Replacements in a minibinder against an Amycolatopsis pyridoxamine 5'-phosphate oxidase domain protein

The starting design was a 72-residue helical minibinder, modelled with its second and third helices lying against the target, a pyridoxamine 5'-phosphate oxidase N-terminal domain-containing protein from Amycolatopsis. All structures and binding outcomes described here were computed, not measured.

Target sequence: MSGIELSQDVTDRLGKEAVAWLVTVNAKGQPQASPVWYLWHGGALWVQSQPDVGKTRNIGTNPKVAFHLDGDGRGGGIVSIDATAELGGTPSEGYREAYAAKYEHLITGALKTTVEGFFDDYSVPIAITPARVRAW

Starting binder sequence: LLDELERLLNEFEAIPEDDLAGKNRYALSIFKVFDEIILAELAASAASSSSRSSREQSVYERAVRIIKRYII

The two are predicted to dock like this:
């Protein structure tokens, strides 16, 4: 079921926090957690990836993922999302501008590239559709 | 912040290459400190014909390589 609604508290954190954990499952059934940049946009979480890396290969064979924000270090501040992922989805209008609004200071200030150059390099969008959200 | 970033980078390099969970954890810590540095530099918008020292440039370049490989 697409389009589950997230609370304002969850969406505020998704807009503010730069890094989350994406859990994918490899061909041997091993869950692998890695930190990612992401954007909540148009009812989905979007990750921009380079082609042919671990997460894209894992999603290509198993679309079930988990997405988890950092907690507060004491078991609170939890946002845990069970989801499915699809490679190469098409984001809705305004996506690139919203992504840049969140990350441009890092793209230009840390990576020393343009927004256009970033999307040329990290050219594979991953659409992550929440199925269940647990937050506390 | 620069000293903390360099410490984290040194610890990251000591983690075995096949310990992906350890690499990812330290990569996240490195990212958070570097993001704070970048945000502080932007907020300081005044007076910054800031030339980087050789040490700063080396530390920042190491952090960027890890962020590109392990975070994005």
């Amino acid at each position: 079921m697409s389009g589950i609604e997230l609370s304002q508290d969850v969406t505020d954190r998704l807009g503010k926090e730069a890094v989350a954990w994406l859990v994918t499952v490899n061909a041997k059934g091993q869950p692998q957690a890695s930190p990612v940049w992401y954007l909540w946009h148009g009812g989905a979480l979007w990750v921009q990836s380079q082609p042919d890396v671990g997460k894209t290969r894992n999603i290509g064979t198993n679309p079930k993922v988990a997405f988890h924000l950092d907690g507060d270090g004491r078991g609170g501040g939890i946002v845990s999302i069970d989801a499915t992922a699809e490679l190469g989805g098409t984001p809705s209008e305004g996506y690139r501008e919203a992504y840049a609004a969140k990350y441009e200071h890092l793209i230009t200030g840390a990576l020393k590239t343009t927004v256009e150059g970033f999307f040329d390099d990290y050219s594979v969008p991953i659409a992550i559709t929440p199925a269940r959200v647990r937050a506390w | 912040l620069l000293d903390e970033l360099e410490r984290l980078l040194n610890e990251f390099e000591a983690i075995p290459e096949d310990d992906l969970a350890g690499k990812n954890r330290y990569a996240l810590s490195i990212f958070k400190v570097f993001d704070e540095i970048i945000l502080a530099e932007l907020a300081a918008s005044a007076a910054s014909s800031s030339s980087r020292s050789s040490r700063e440039q080396s530390v920042y370049e190491r952090a960027v390589r890890i962020i590109k490989r392990y975070i994005i």

Along binder helix 2, Asn24, Leu28 and Phe31 covered a largely nonpolar target surface that included Val19, Trp21, Pro35 and Trp37, and binder Lys32 formed a salt bridge with target Asp70. Farther along, binder Phe34, Asp35, Ile38, Leu39 and Leu42 met the target helix carrying His105, Leu106 and Ala110. From binder helix 3, Val64 and Lys68 rested on target Leu111, and Ile71 on target Pro35. The binder's last residue, Ile72, sat among target Trp37, Leu111, Phe118 and Tyr122. Each variant was made from, and compared with, the parent sequence, meaning the best design up to that point.

Variant 1. The replacements F31L and F34M, both in helix 2, were computed to be unfavorable. In the parent sequence, Phe31 lay against target Ala18, Val19, Trp37 and Leu106, and Phe34 against target Ala110. The variant could not be placed reliably on the target, so its contacts were unknown. Both new side chains were still hydrophobic, which suggested that the size or flat shape of at least one ring mattered. Neither replacement was kept.

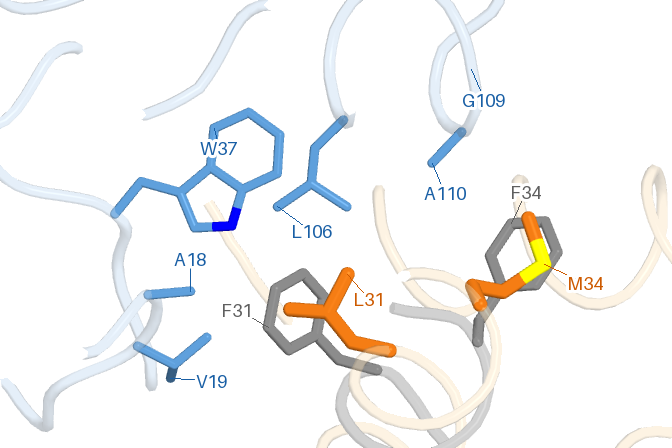
F31L and F34M near target Val19, Trp37, Leu106 and Ala110, with old side chains in gray, new ones in orange and target residues in blue. Only one of the repeated predictions is pictured each time, with dashes for its possible hydrogen bonds; the discussion ignores those that don't recur across predictions.

Variant 2. With R52W in a loop and I71M in helix 3, predicted binding was essentially unchanged. Arg52 had placed its positive charge near target Lys112, whereas Trp52 packed against that lysine. Met71 kept the contact with target Pro35, reached Val19 and formed a backbone hydrogen bond with Trp37, but binder Ile72 lost touch with target Leu111. The gains and the loss may have offset each other, and the parent sequence was retained.

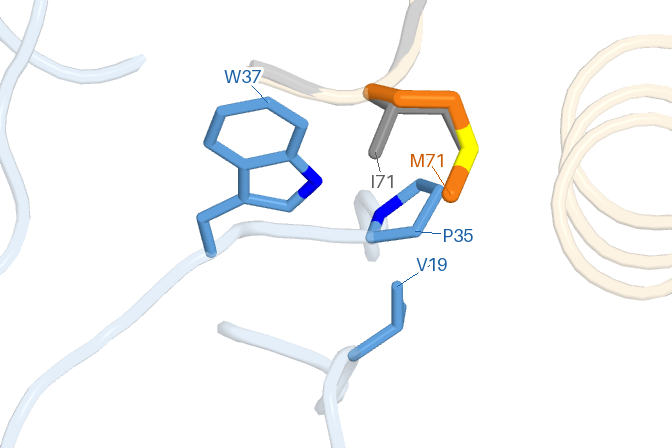
I71M with target Val19, Pro35 and Trp37.

Variant 3. Combining R25Y in helix 2 with R52N made no appreciable difference to predicted binding. Arg25 had only grazed target Trp21, while Tyr25 settled against it. Asn52 removed the like charge near target Lys112 and made no lasting contact of its own. The extra aromatic contact apparently added little in this pairing, and neither replacement was carried forward.

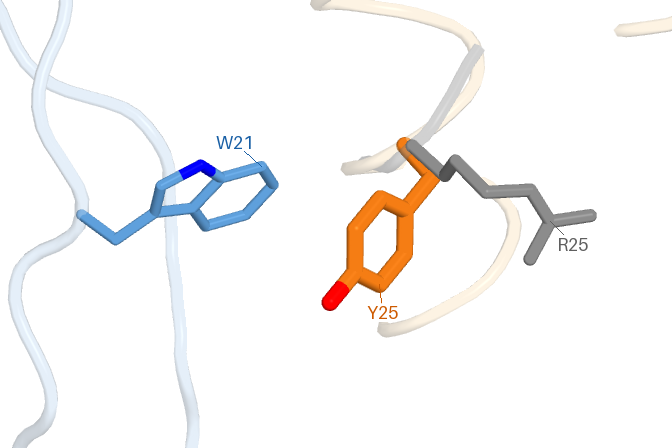
R25Y beside target Trp21.

Variant 4. L42I in helix 2 and V64L in helix 3 together gave weaker predicted binding. Leu42 had touched target His105, and Val64 target Leu111. No dependable binding arrangement emerged for the variant. Even conservative replacements move the branch point of a side chain and can alter its fit, but the cause here remained unresolved. The parent sequence stood.

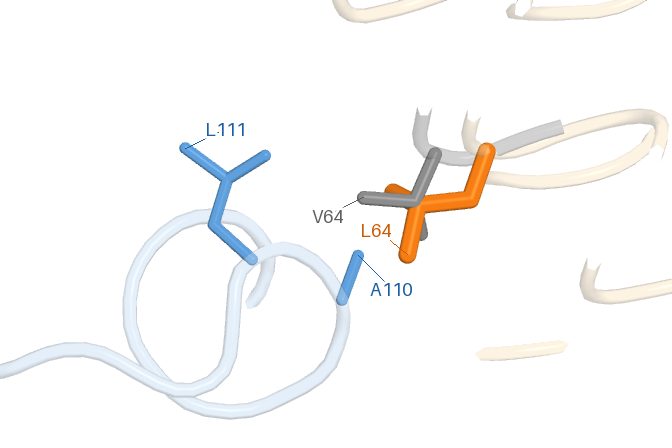
V64L with target Ala110 and Leu111.

Variant 5. R52S on its own was computed to be neutral. Serine removed the positive charge near target Lys112 and had no stable contact with the target. Together with the variants carrying Trp52 and Asn52, this suggested that the apparent repulsion cost little, perhaps because water screened the charges. Arg52 stayed.

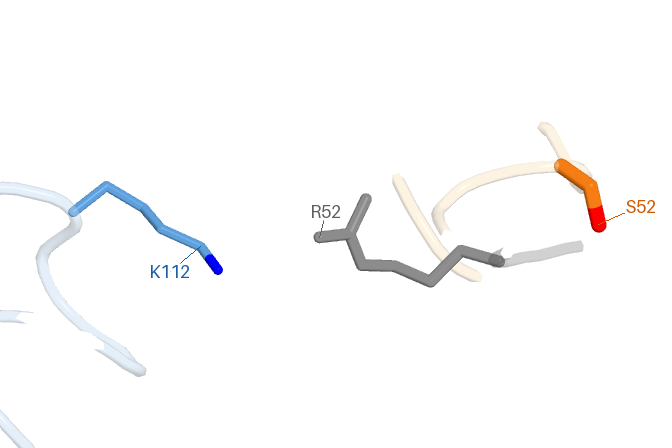
R52S and target Lys112.

Variant 6. After the single replacement L28F in helix 2, predicted binding was much stronger. Leu28 had contacted target Val19 and Trp21. Phe28 kept those partners and extended to target Ala20, Pro35 and Asp70, so the broad ring probably filled a surface that leucine had only partly covered. Elsewhere, binder Lys32, Phe34 and Val64 gained contacts with target Val19, Leu106 and Ala110, respectively, while binder Asp35, Ile38 and Ile72 lost theirs with target Leu106, Ala110 and Phe118. This variant became the parent sequence.

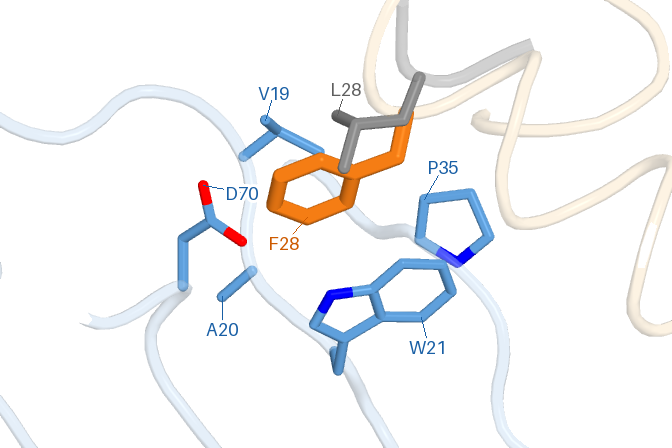
L28F with target Val19, Ala20, Trp21, Pro35 and Asp70.

Variant 7. I67E in helix 3 was computed to be strongly unfavorable. Ile67 had made only marginal contact with target Trp37, yet the glutamate variant had no well-defined position on the target. A carboxylate is costly to remove from water, and the nonpolar surroundings near target Trp37 and Leu111 probably offered it no compensation. The replacement was dropped.

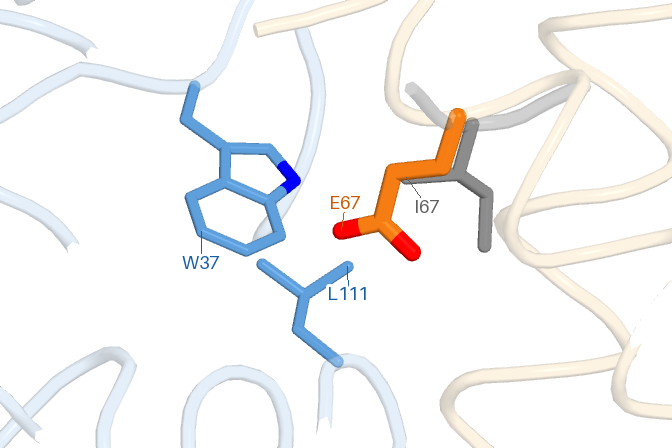
I67E near target Trp37 and Leu111.

Variant 8. The pair L42Y and I71V strengthened predicted binding. Tyr42 lay against target His105, as leucine had. In the parent sequence, Ile71 packed against target Pro35, Val36 and Trp37; Val71 kept the Pro35 contact and formed backbone-to-backbone hydrogen bonds with Val36 and Trp37. The smaller side chain may have let the main chain approach this target strand, although neither replacement was tested alone. Binder Ile38 regained target Ala110, binder Lys68 regained a backbone hydrogen bond to target Tyr122, and binder Ile72 exchanged target Leu111 for Phe118. Both replacements entered the parent sequence.

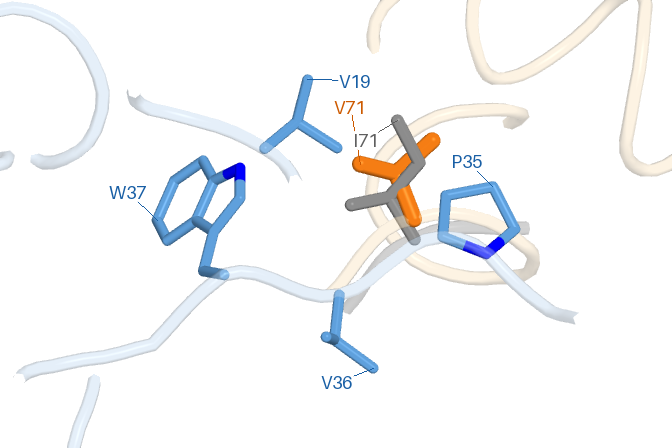
I71V with target Val19, Pro35, Val36 and Trp37.

Variant 9. With K68L and Y70V in helix 3, predicted binding was much weaker. Leu68 reproduced the lysine's packing against target Leu111 and its backbone hydrogen bond to target Tyr122. Val70, like Tyr70, only brushed target Pro35. The contacts therefore did not explain the loss, and the parent sequence was left as it was.

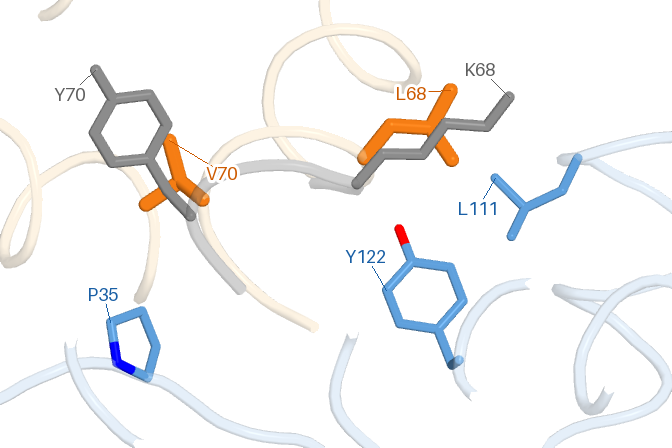
K68L and Y70V with target Pro35, Leu111 and Tyr122.

Variant 10. F34Y and Y42H in helix 2 were computed to be markedly unfavorable. Phe34 had touched target Leu106 and Ala110, whereas Tyr34 retained only Ala110. His42 stayed against target His105, and binder Ile72 picked up target Leu111 and a backbone hydrogen bond to target Lys55. A hydroxyl in nonpolar surroundings at position 34, or a smaller, more polar ring at 42, could have been responsible. Both replacements were set aside.

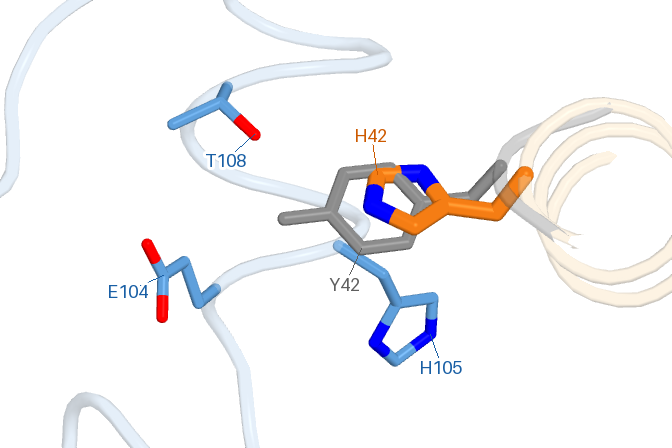
Y42H beside target Glu104, His105 and Thr108.

Variant 11. Introducing F34E and I72D weakened predicted binding sharply. Phe34 had rested on target Leu106 and Ala110, and Ile72 on target Trp37, Phe118 and Tyr122. The variant yielded no trustworthy model of the complex. Each replacement put a negative charge where a hydrophobic side chain had met nonpolar target groups, a plausible cause at either site. The parent sequence was kept.

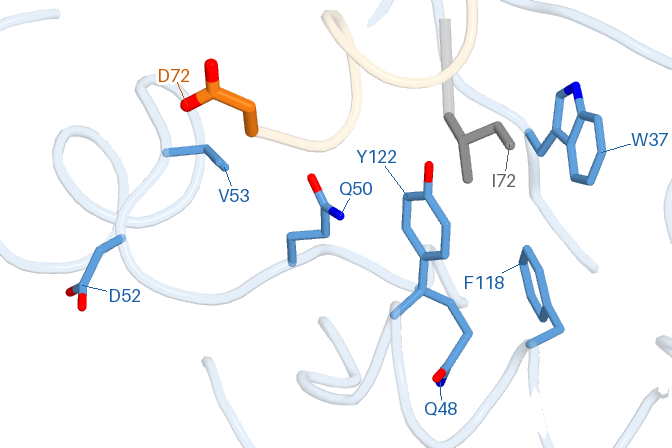
I72D in superimposed designs, with target residues including Trp37, Gln48, Gln50, Phe118 and Tyr122.

Variant 12. For F34A with K68V, predicted binding was far weaker. Ala34 no longer held the phenylalanine's contacts with target Leu106 and Ala110. Val68 only skimmed target Leu111 and Tyr122, where lysine had provided packing and a backbone hydrogen bond. New contacts from binder Asp35 to target Leu106, and from binder Ile72 to target Lys55 and Leu111, apparently did not make up for the shortened side chains. The variant was discarded.

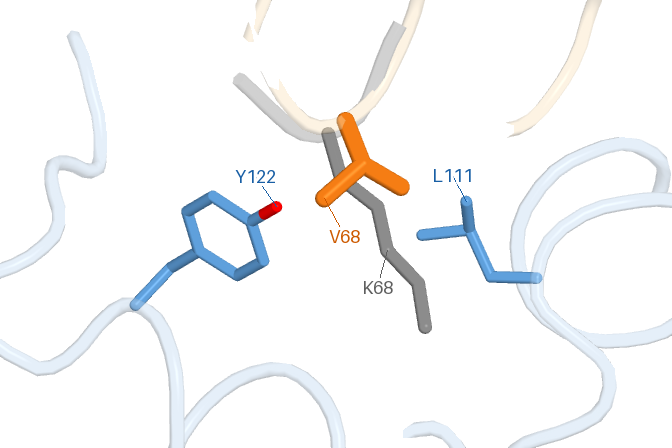
K68V with target Leu111 and Tyr122.

Variant 13. I72R, at the binder's C terminus, was computed to be highly unfavorable. Isoleucine had nestled among target Trp37, Phe118 and Tyr122, while arginine kept only Tyr122, to which it also hydrogen-bonded. Binder Phe34 lost target Leu106, binder Ile38 lost target Ala110, and binder Lys68 lost its hydrogen bond to target Tyr122. The new polar bond seemed a poor exchange for hydrophobic packing in this aromatic cluster, and Ile72 was retained.

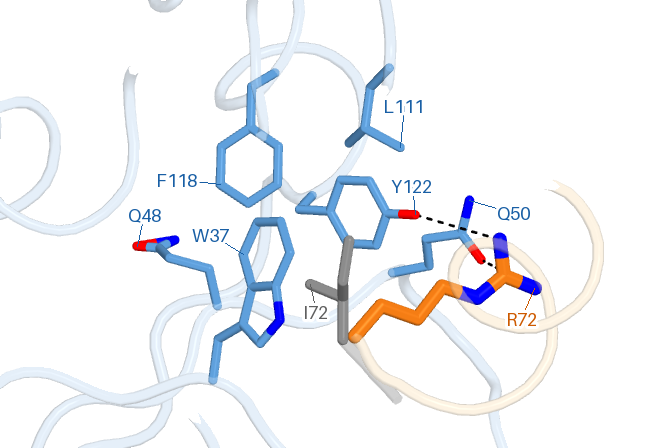
I72R with target Trp37, Gln48, Gln50, Leu111, Phe118 and Tyr122.

Variant 14. The loop replacement A47D left predicted binding about level. Neither alanine nor aspartate made a persistent contact with the target, so the added charge probably remained in water. The parent sequence did not change.

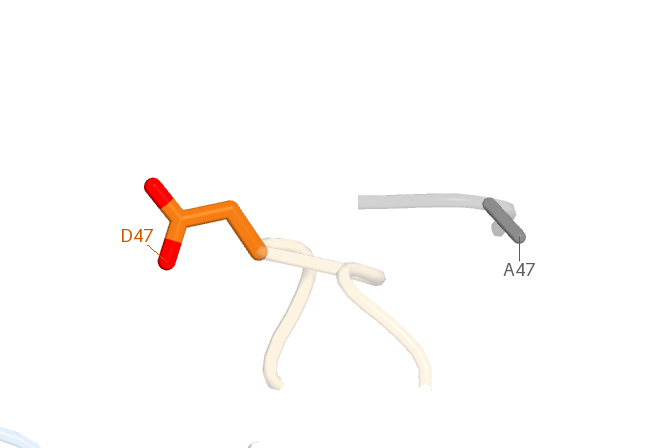
A47D in superimposed designs, with no target residue near enough to be drawn.

Variant 15. V71F made predicted binding much weaker. Val71 had combined contact with target Pro35 and backbone hydrogen bonds to target Val36 and Trp37. With Phe71, the binder could not be positioned with confidence. Because isoleucine, flexible methionine and valine had all been accommodated here, the bulky, rigid ring may have held the binder away from the strand. Val71 remained.

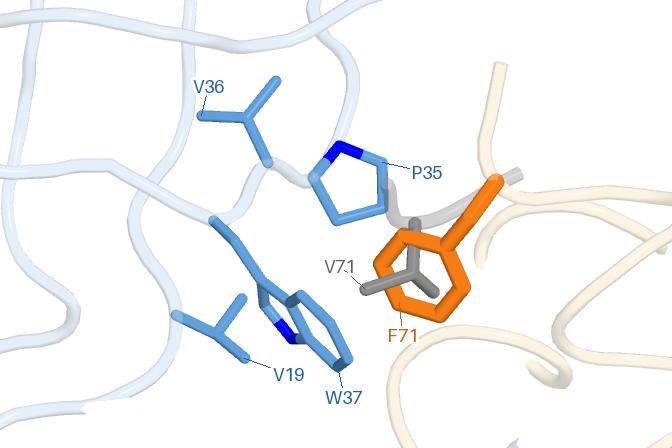
V71F near target Val19, Pro35, Val36 and Trp37.

Variant 16. Together, I67M and Y70D in helix 3 were computed to be favorable. Where Ile67 had scarcely reached target Trp37, Met67 packed against target Trp37, Leu106 and Leu111. Asp70, like the tyrosine, had only glancing contact with target Pro35, and binder Phe34 gave up target Leu106. A longer nonpolar side chain filling a hydrophobic recess would fit both this result and that of I67E, though a contribution from Y70D could not be excluded. The pair joined the parent sequence.

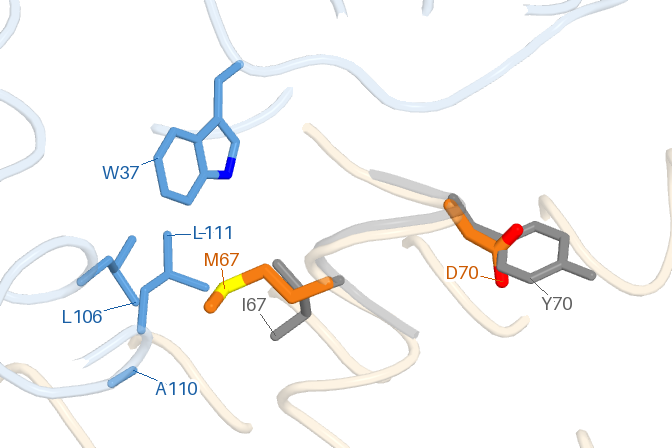
I67M and Y70D with target Trp37, Leu106, Ala110 and Leu111.

Variant 17. With F34L and K68I, predicted binding became far weaker. Phe34 had contacted target Ala110, while Lys68 had lain along target Leu111 and made a backbone hydrogen bond to target Tyr122. No reliable complex was obtained to show what replaced these contacts. Loss of the ring or a beta-branched residue in helix 3 might have disturbed the fit, and neither replacement was adopted.

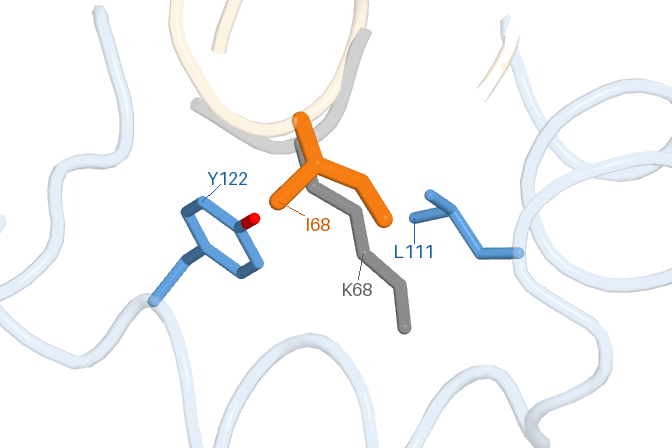
K68I with target Leu111 and Tyr122.

The best design overall was variant 16, which carried L28F, L42Y, I67M, Y70D and I71V. Its predicted binding was much stronger than that of the starting design, and its interface was modelled with confidence.

Final binder sequence: LLDELERLLNEFEAIPEDDLAGKNRYAFSIFKVFDEIILAEYAASAASSSSRSSREQSVYERAVRIMKRDVI

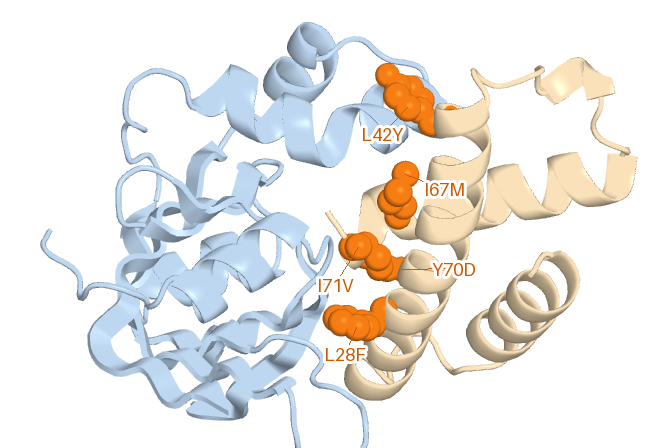
The whole final complex, with the target in pale blue, the binder in pale orange and side chains that differ from the start as orange spheres.

The predictions favored broad hydrophobic coverage of target Val19, Trp21, Pro35 and Trp37 and of the neighboring helix. The clearest preference was for phenylalanine at binder position 28, alongside Phe31. The favored design also had a long, flexible nonpolar residue at 67 reaching target Trp37, Leu106 and Leu111, a compact one at 71 with its backbone bonded to the target strand, and tyrosine at 42 against target Glu104 and His105, although each of these arrived as part of a pair. Position 72 favored hydrophobic isoleucine among the target's aromatic rings. Polar contacts bordered this core: binder Asn24 to the backbone of target Ala33, Lys32 to target Asp70, Asp35 to target His105, and Tyr60 to the backbone of target Gly109 and Ala110.

The predictions disfavored glutamate at binder position 67, charge at 72 and a bulky ring at 71. Every variant that replaced Phe31, Phe34, Val64 or Lys68 had weaker predicted binding, which argued for keeping them, though none was changed alone. The replacements tried at loop positions 47 and 52 made little computed difference.